Q: What surface does the binder cover on tRNA lysidine(34) synthetase TilS from Bacillota? The target sequence may be just one domain of the protein.

Target: MQVFPIKVGQTQIINHRKFSLLEDERSFTLTVENTPHEITLRTRRSGDKLLLSNGQHQKLSKRFINEKIPEYERDNYLILLFDNQIVWVEKIYNMSDYLKKGSKHYKIKLD

Starting binder: MKKKKIFIVRRKLKGKTPNPEEVLEKLALKIADKLEKEFKKKGYKILYSYITIDANNYTIEIEFEVEV

Backbone model:
Amino acid sequence: MQVFPIKVGQTQIINHRKFSLLEDERSFTLTVENTPHEITLRTRRSGDKLLLSNGQHQKLSKRFINEKIPEYERDNYLILLFDNQIVWVEKIYNMSDYLKKGSKHYKIKLD
Amino acid sequence: MKKKKIFIVRRKLKGKTPNPEEVLEKLALKIADKLEKEFKKKGYKILYSYITIDANNYTIEIEFEVEV
């Protein structure tokens, strides 16, 4: 597990990939109810789980299998957390697809 | 014997520029490229690198974790 400290509006280059998290009302990919107190960007950890509709969870390991992602690639996937809640996983999960509430809008860029 | 080490370089731009993000990014990439070449020359294996660009404070931070 690798942890990359980030702040909103800050640009990071991680292993030659450019990541940024921006507050953006007009062009956004993530909507949450509240401004987070803590923001974490990291790679996977044992026991990671994804919040779905109706408060149900899916194991991240099961999500990787369902998306047909081989084991040797999984440690390279970036995971964004707000207040210790996974809100986004690179290519395979966005919490906003399951929870359609909130007034705080963020744009996630990874290239 | 193999062990992991962390190398950090911090820089702050002196003076203001109309495009601080672009200038900081170019500077950070130049420094990171130089560091990567030095690590390779010493036989260090790069495990991770990350660069933080803070355009509001005109700073960059470059971190490498290597195996020596």
């Amino acid at each position: 597990m690798q942890v990359f400290p980030i702040k909103v509006g800050q640009t990071q280059i991680i292993n030659h990939r450019k990541f940024s998290l921006l507050e953006d009302e007009r062009s956004f990919t993530l909507t949450v109810e509240n401004t987070p107190h803590e923001i974490t960007l990291r790679t996977r950890r044992s026991g990671d789980k994804l919040l779905l509709s109706n408060g149900q969870h899916q194991k991240l390991s099961k999500r990787f299998i369902n998306e047909k992602i081989p084991e040797y690639e999984r440690d390279n996937y970036l995971i964004l957390l707000f207040d210790n809640q996974i809100v986004w996983v690179e290519k395979i999960y966005n919490m906003s697809d399951y929870l359609k509430k909130g007034s705080k809008h963020y744009k996630i860029k990874l290239d | 014997m193999k062990k992991k080490k962390i190398f950090i370089v911090r820089r702050k731009l002196k003076g203001k520029t109309p495009n601080p993000e672009e200038v900081l990014e170019k500077l950070a990439l130049k420094i990171a490229d130089k560091l990567e070449k030095e690590f390779k020359k010493k036989g260090y294996k790069i495990l991770y690198s990350y660069i933080t660009i803070d355009a509001n404070n005109y700073t960059i931070e470059i971190e490498f974790e290597v195996e020596v």

A: It covers a short target strand, Gln12 to Ile14, and nearby residues including Phe4, Pro5 and Lys18. The 68-residue minibinder pairs its second strand with the target's backbone at Thr11, Ile13 and Asn15, while its helix reaches Thr11, Ile13, His16 and Lys18. Every structure and binding effect here is computed, not measured. Each step makes replacements in the incumbent, the best binder so far.

Q: What do L24G and Y50F do to the starting binder?

A: They are expected to enhance affinity, and both are kept. Tyr50 rested against the target's Phe4, Pro5 and Ile14; Phe50 meets Phe4, Gln12 and Ile14. Dropping the hydroxyl may suit this largely nonpolar patch. Helix position 24 has no steady target contact either way, but cannot be ruled out as a contributor.

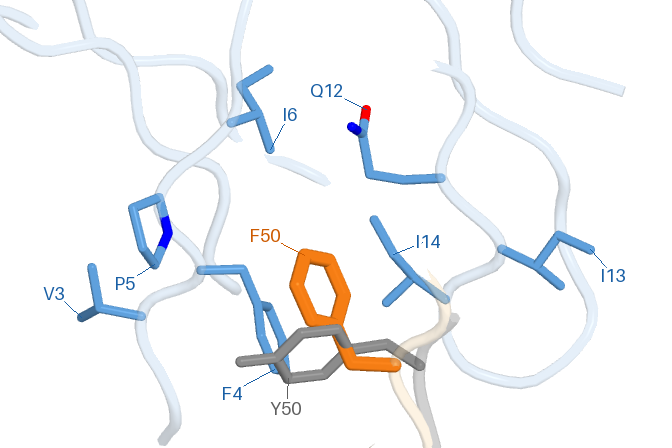
Y50F near the target's Phe4, Pro5, Gln12 and Ile14, with the old side chain gray, the new one orange and target residues blue. Here and below, any dashes link polar atoms that lie close in one sampled model; only those that persist from model to model count as bonds in the text.

Q: What about E36A with E63A?

A: Predicted affinity decreases, so the incumbent stays. Alanine cannot make the hydrogen bond from the helix's Glu36 to the target's His16, a plausible cost. Position 63, on the third strand, only grazes the target before and after.

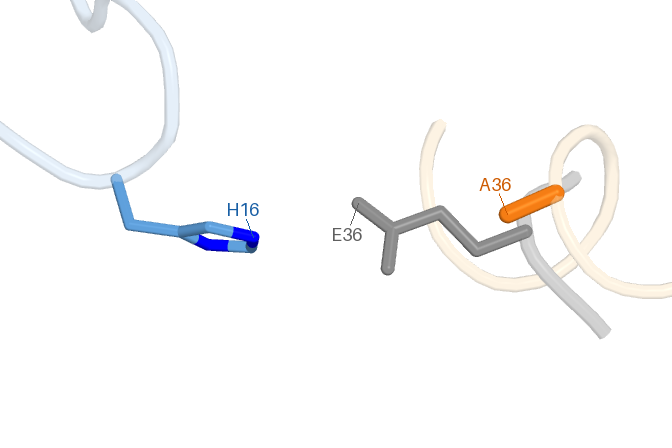
E36A beside the target's His16.

Q: And E36Q with L47M?

A: This design is less likely to bind, by the model, and is set aside. Gln36 only brushes the target's His16, suggesting that glutamate's charge helps hold the hydrogen bond. Leu47 skimmed the target's Asn15, whereas Met47 bonds through its backbone to Gln2, with no net benefit.

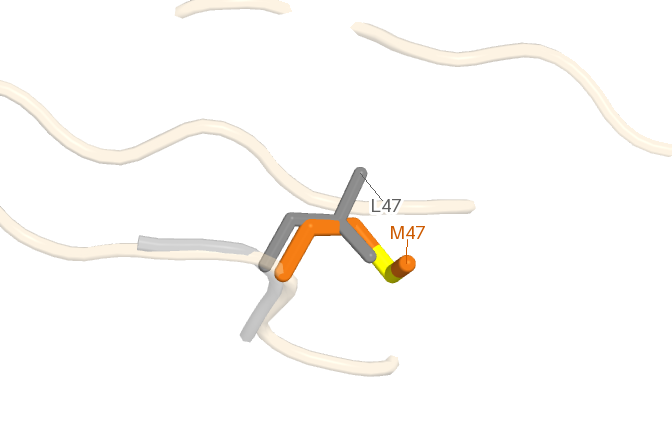
L47M, with no target residue close enough to draw.

Q: How do I6T, S49T and F64I fare?

A: Predicted affinity increases greatly, and all three enter the incumbent. Thr49 keeps serine's backbone bonds to the target's Asn15, though a side-chain bond goes. Positions 6 and 64, on the other strands, make no steady target contact. Elsewhere, the binder's Glu21 settles against Thr11 and its Thr52 hydrogen-bonds to Gln12. Threonine favors strands and may steady the pairing, but no single replacement can take the credit.

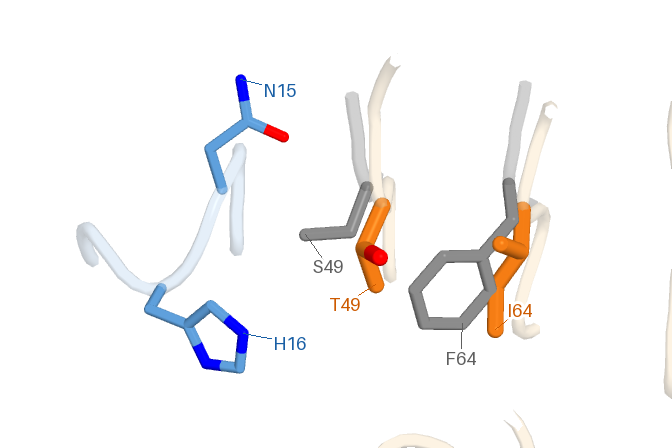
S49T and F64I, with the target's Asn15 and His16.

Q: What follows from F50Y and D54E?

A: They are expected to reduce affinity sharply and are dropped. In the incumbent, Phe50 covers the target's Phe4, Pro5, Gln12 and Ile14, and Asp54 hydrogen-bonds to Gln10. The variant has no reliable modelled placement. Since the starting binder accommodated Tyr50, the longer Glu54 may share the blame.

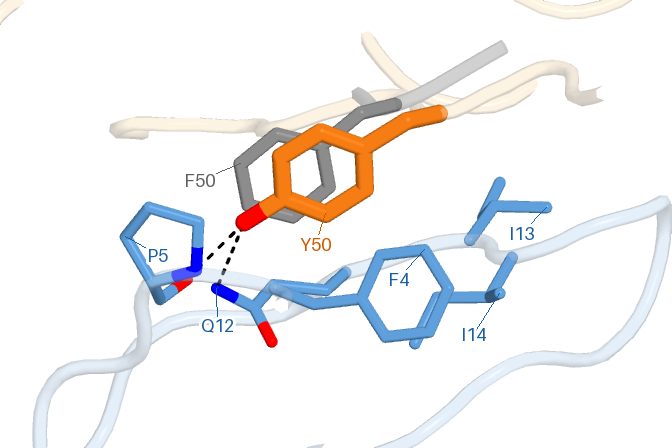
F50Y among the target's Phe4, Pro5, Gln12 and Ile14.

Q: What happens with E21K and I51R?

A: Binding becomes far less likely, by the model, and neither is kept. Glu21 hydrogen-bonded to the target's Thr11, and Ile51 met Ile13 with both backbone and side chain. The new complex is too uncertain to read, but reversing one charge and putting another against a hydrophobic residue could both hurt.

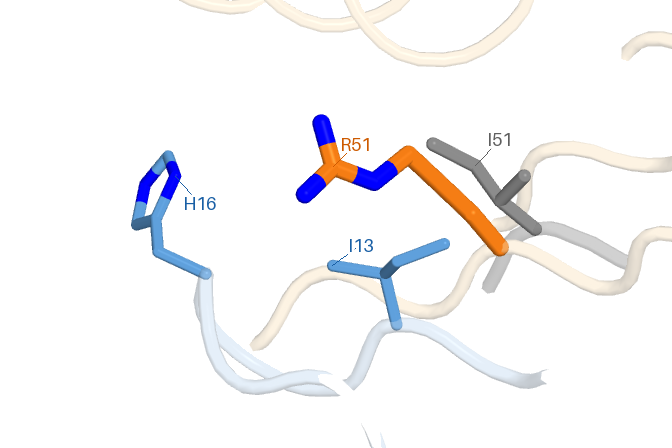
I51R near the target's Ile13 and His16.

Q: Suppose the step is E21D with T52R?

A: Predicted affinity decreases steeply, leaving the incumbent in place. The shorter Asp21 hardly reaches the target's Thr11. Arg52 gives up threonine's bond to Gln12 for one to the backbone of Pro5. The binder also loses Glu36's bond to His16 and Phe50's contact with Pro5, so the long arginine may disturb its neighbors.

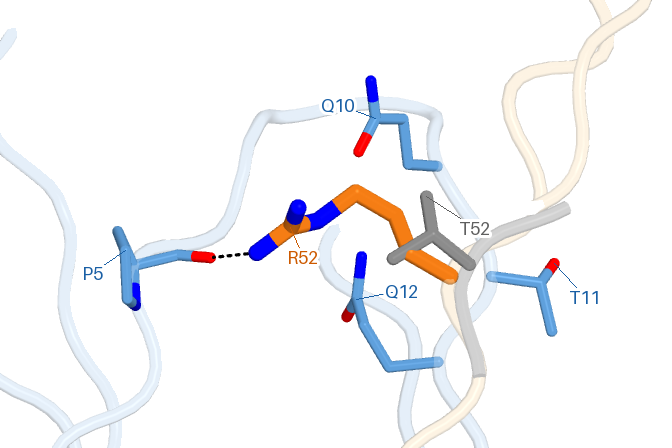
T52R with the target's Pro5, Gln10, Thr11 and Gln12.

Q: How about E21L, L47Q and I51L?

A: A large reduction in affinity is expected, and they are discarded. No dependable arrangement emerges. Leu21 cannot reproduce glutamate's bond to the target's Thr11, and Leu51, though hydrophobic, may fit Ile13 less well than the branched, strand-favoring isoleucine. Leu47 had only a marginal contact with Asn15 to lose.

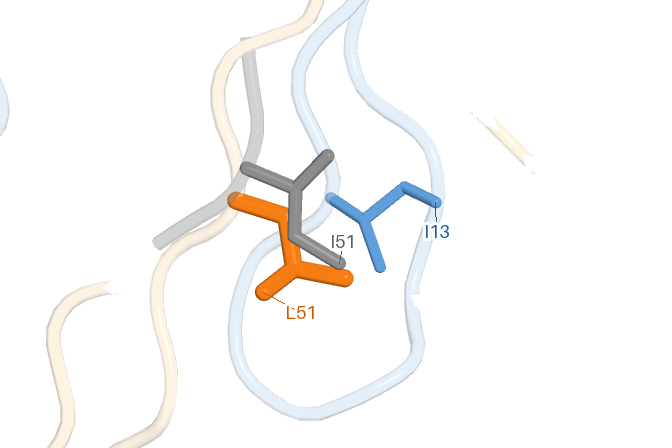
I51L beside the target's Ile13.

Q: What do L29V and T52Y bring?

A: The design is much less likely to bind, by the model, so the incumbent holds. Leu29 reached from the helix to the target's Ile13, and Thr52 bonded to Gln12. Valine may be too short and tyrosine too bulky, though the model cannot place this binder with confidence.

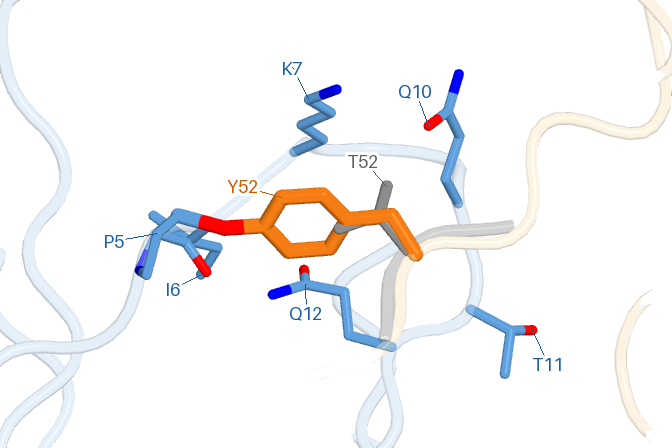
T52Y near the target's Pro5, Lys7, Gln10 and Gln12.

Q: And L47M with F50N?

A: Predicted affinity decreases markedly, and the pair is dropped. Met47 stays peripheral, skimming the target's Gln2 and Asn15. Asn50 still touches Pro5 and gains a bond to Gln12, but leaves Phe4 and Ile14, while the binder's Thr52 and Glu36 lose their hydrogen bonds. A small polar group seems a poor exchange for the ring.

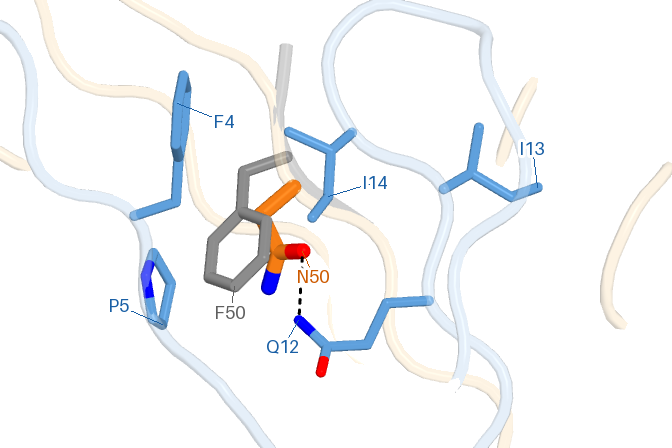
F50N among the target's Phe4, Pro5, Gln12 and Ile14.

Q: What is the effect of L47H and Y48T?

A: They are expected to reduce affinity and are not carried forward. Both new residues hydrogen-bond to the target's Gln2, but Tyr48's ring no longer lies against Gln2 and Phe4, and the binder's Thr52 lets go of Gln12. Again, added polar bonds apparently fail to repay lost aromatic contact.

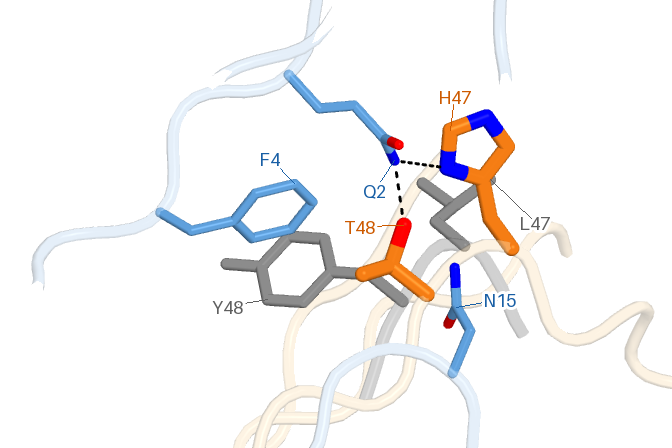
Y48T and L47H with the target's Gln2, Phe4 and Asn15.

Q: Where do L29D and I53V lead?

A: To a large decrease in predicted affinity, so the incumbent remains. Asp29 scarcely meets the target's Ile13, and its charge is ill suited to that nonpolar side chain. Val53 keeps the backbone pairing with Thr11 but loses isoleucine's snug contact there. The binder's Thr52 also loses its bond to Gln12.

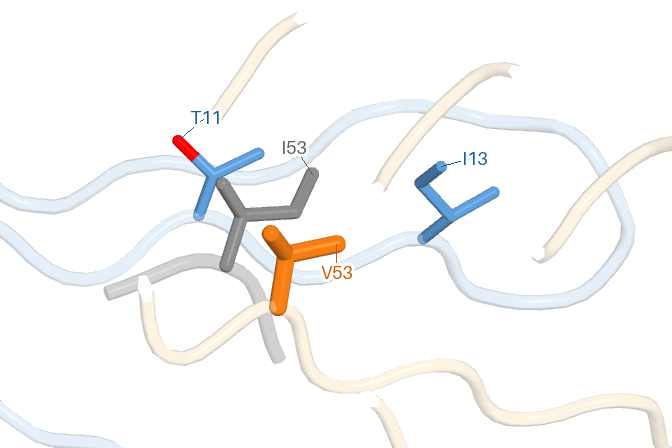
I53V near the target's Thr11 and Ile13.

Q: What about D33T, F50S and T52N?

A: By the model, this design is far less likely to bind, and it is set aside. Its position on the target is unresolved. The helix's Asp33 only grazed the target's His16, so likelier causes are the loss of Phe50's ring over Phe4 and Ile14 and the change to Thr52, the partner of Gln12.

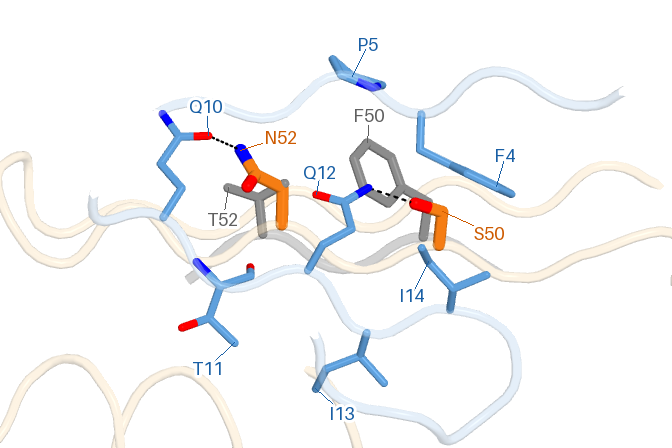
F50S and T52N with the target's Phe4, Pro5, Gln12 and Ile14.

Q: How do K41R and E65G do?

A: They are expected to enhance affinity, and both join the incumbent. Neither position 41 in the helix nor position 65 in the third strand contacts the target steadily, before or after. The contacts do not explain this gain.

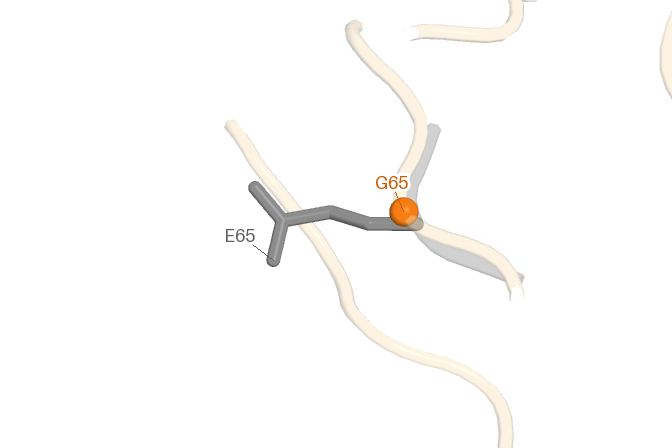
E65G, with no target residue near enough to draw.

Q: What comes of E25D, L47H and D54T?

A: Predicted affinity decreases sharply, and none is kept. Asp25 preserves the salt bridge to the target's Lys18, but leans on Ile13 instead of lying along the lysine. His47 remains marginal, and Thr54 largely withdraws from Gln10. The binder's Glu21 loses its hold on Thr11 and Ile53 its backbone pairing there, suggesting that this end of the interface loosens.

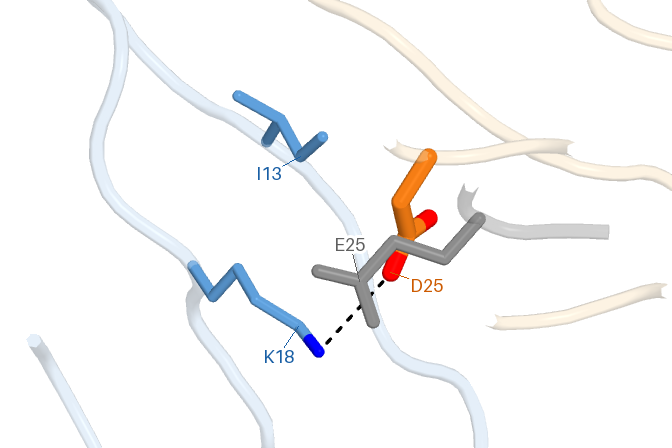
E25D near the target's Ile13 and Lys18.

Q: And T6I, T49S and F50Y, which restore starting residues?

A: They are expected to reduce affinity greatly, so the incumbent stands. Ile6 makes no steady contact, and Ser49 keeps the backbone bonds to the target's Asn15. Tyr50 retains phenylalanine's contacts and adds a bond to Pro5's backbone. However, the binder's Thr52 leaves Gln12 and Glu21 sits less closely on Thr11. Both contacts arrived with the earlier large gain, so they may matter more than the new bond.

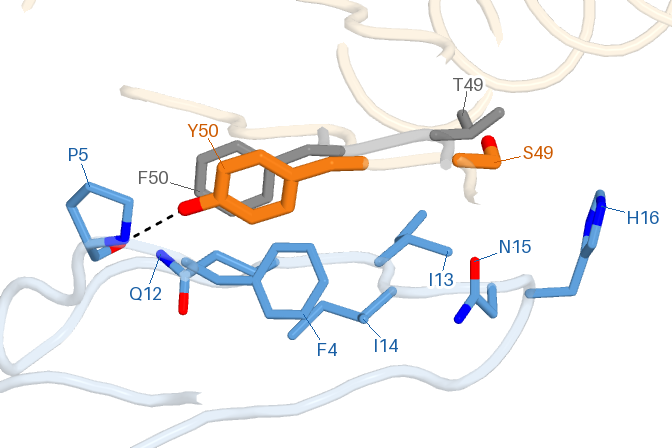
F50Y and T49S with the target's Phe4, Pro5, Ile14 and Asn15.

Q: What do F50Q and I53L do?

A: Binding is much less likely, by the model, and both are dropped. Leu53 keeps isoleucine's contacts with the target's Thr11. Gln50 reaches only Phe4, giving up Pro5, Gln12 and Ile14, and the binder's Glu36 loses its bond to His16. The missing ring is the more evident explanation.

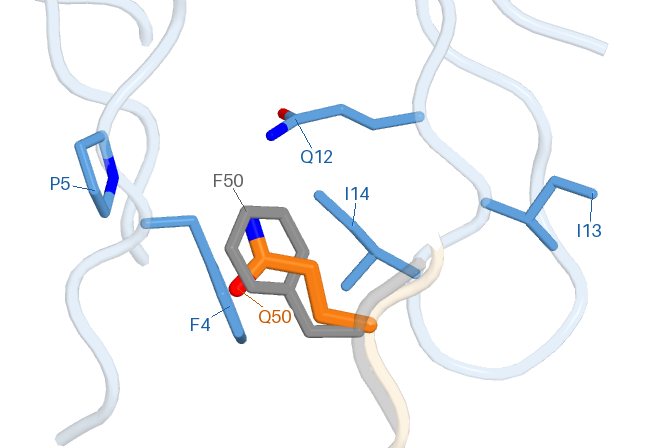
F50Q among the target's Phe4, Pro5, Gln12 and Ile14.

Q: How about E25A with F50K?

A: Predicted affinity decreases greatly, and the incumbent is unchanged. The model finds no trustworthy arrangement. Alanine cannot form Glu25's salt bridge to the target's Lys18, and Lys50 would bring a charge to the nonpolar Phe4 and Ile14; either could be costly.

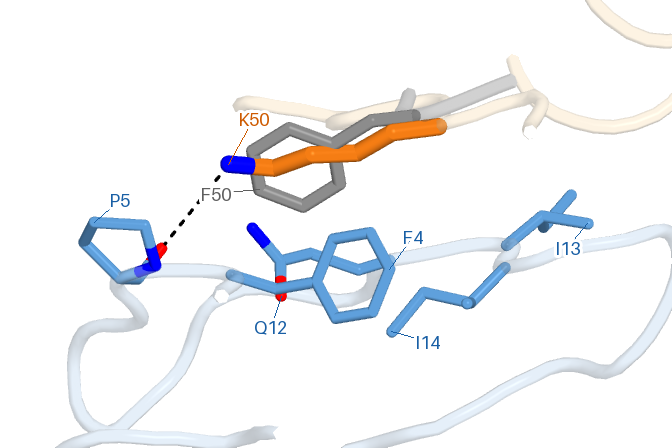
F50K near the target's Phe4, Pro5, Gln12 and Ile14.

Q: Which design is best overall?

A: The one carrying I6T, L24G, K41R, S49T, Y50F, F64I and E65G. Its modelled interface is confident, and it is far more likely to bind than the start, by the model.

Final binder: MKKKKTFIVRRKLKGKTPNPEEVGEKLALKIADKLEKEFKRKGYKILYTFITIDANNYTIEIEIGVEV

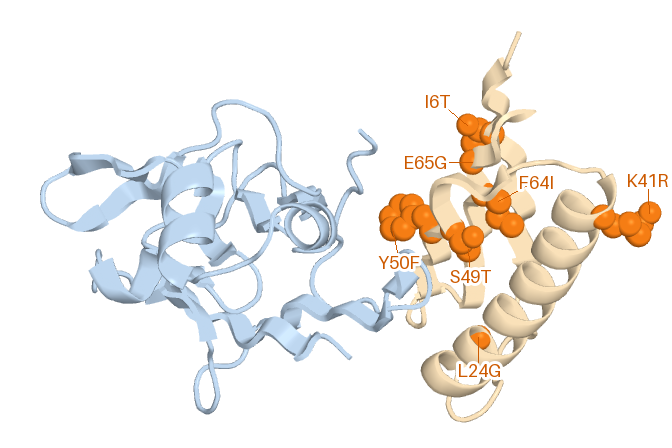
The whole final complex, with the target pale blue, the binder pale orange and side chains that differ from the start as orange spheres.

Q: What does this target want from a binder?

A: The predictions favor a strand whose Thr49, Ile51 and Ile53 pair with the backbone of the target's Asn15, Ile13 and Thr11. Along it, they favor aromatic rings, with Tyr48 over Gln2 and Phe4 and Phe50 across Phe4, Pro5, Gln12 and Ile14, then a compact Thr52 bonding to Gln12 and Asp54 against Gln10. The binder's hydrophobic Leu29 and Ile51 meet the target's Ile13, and its helix glutamates 21, 25 and 36 reach Thr11, Lys18 and His16 respectively.

They disfavor polar or charged substitutes for the rings, charges facing Ile13, bulky side chains at 52, and shortening or neutralizing those glutamates. Since every step combined replacements, these preferences are inferences, and positions away from the interface can matter too.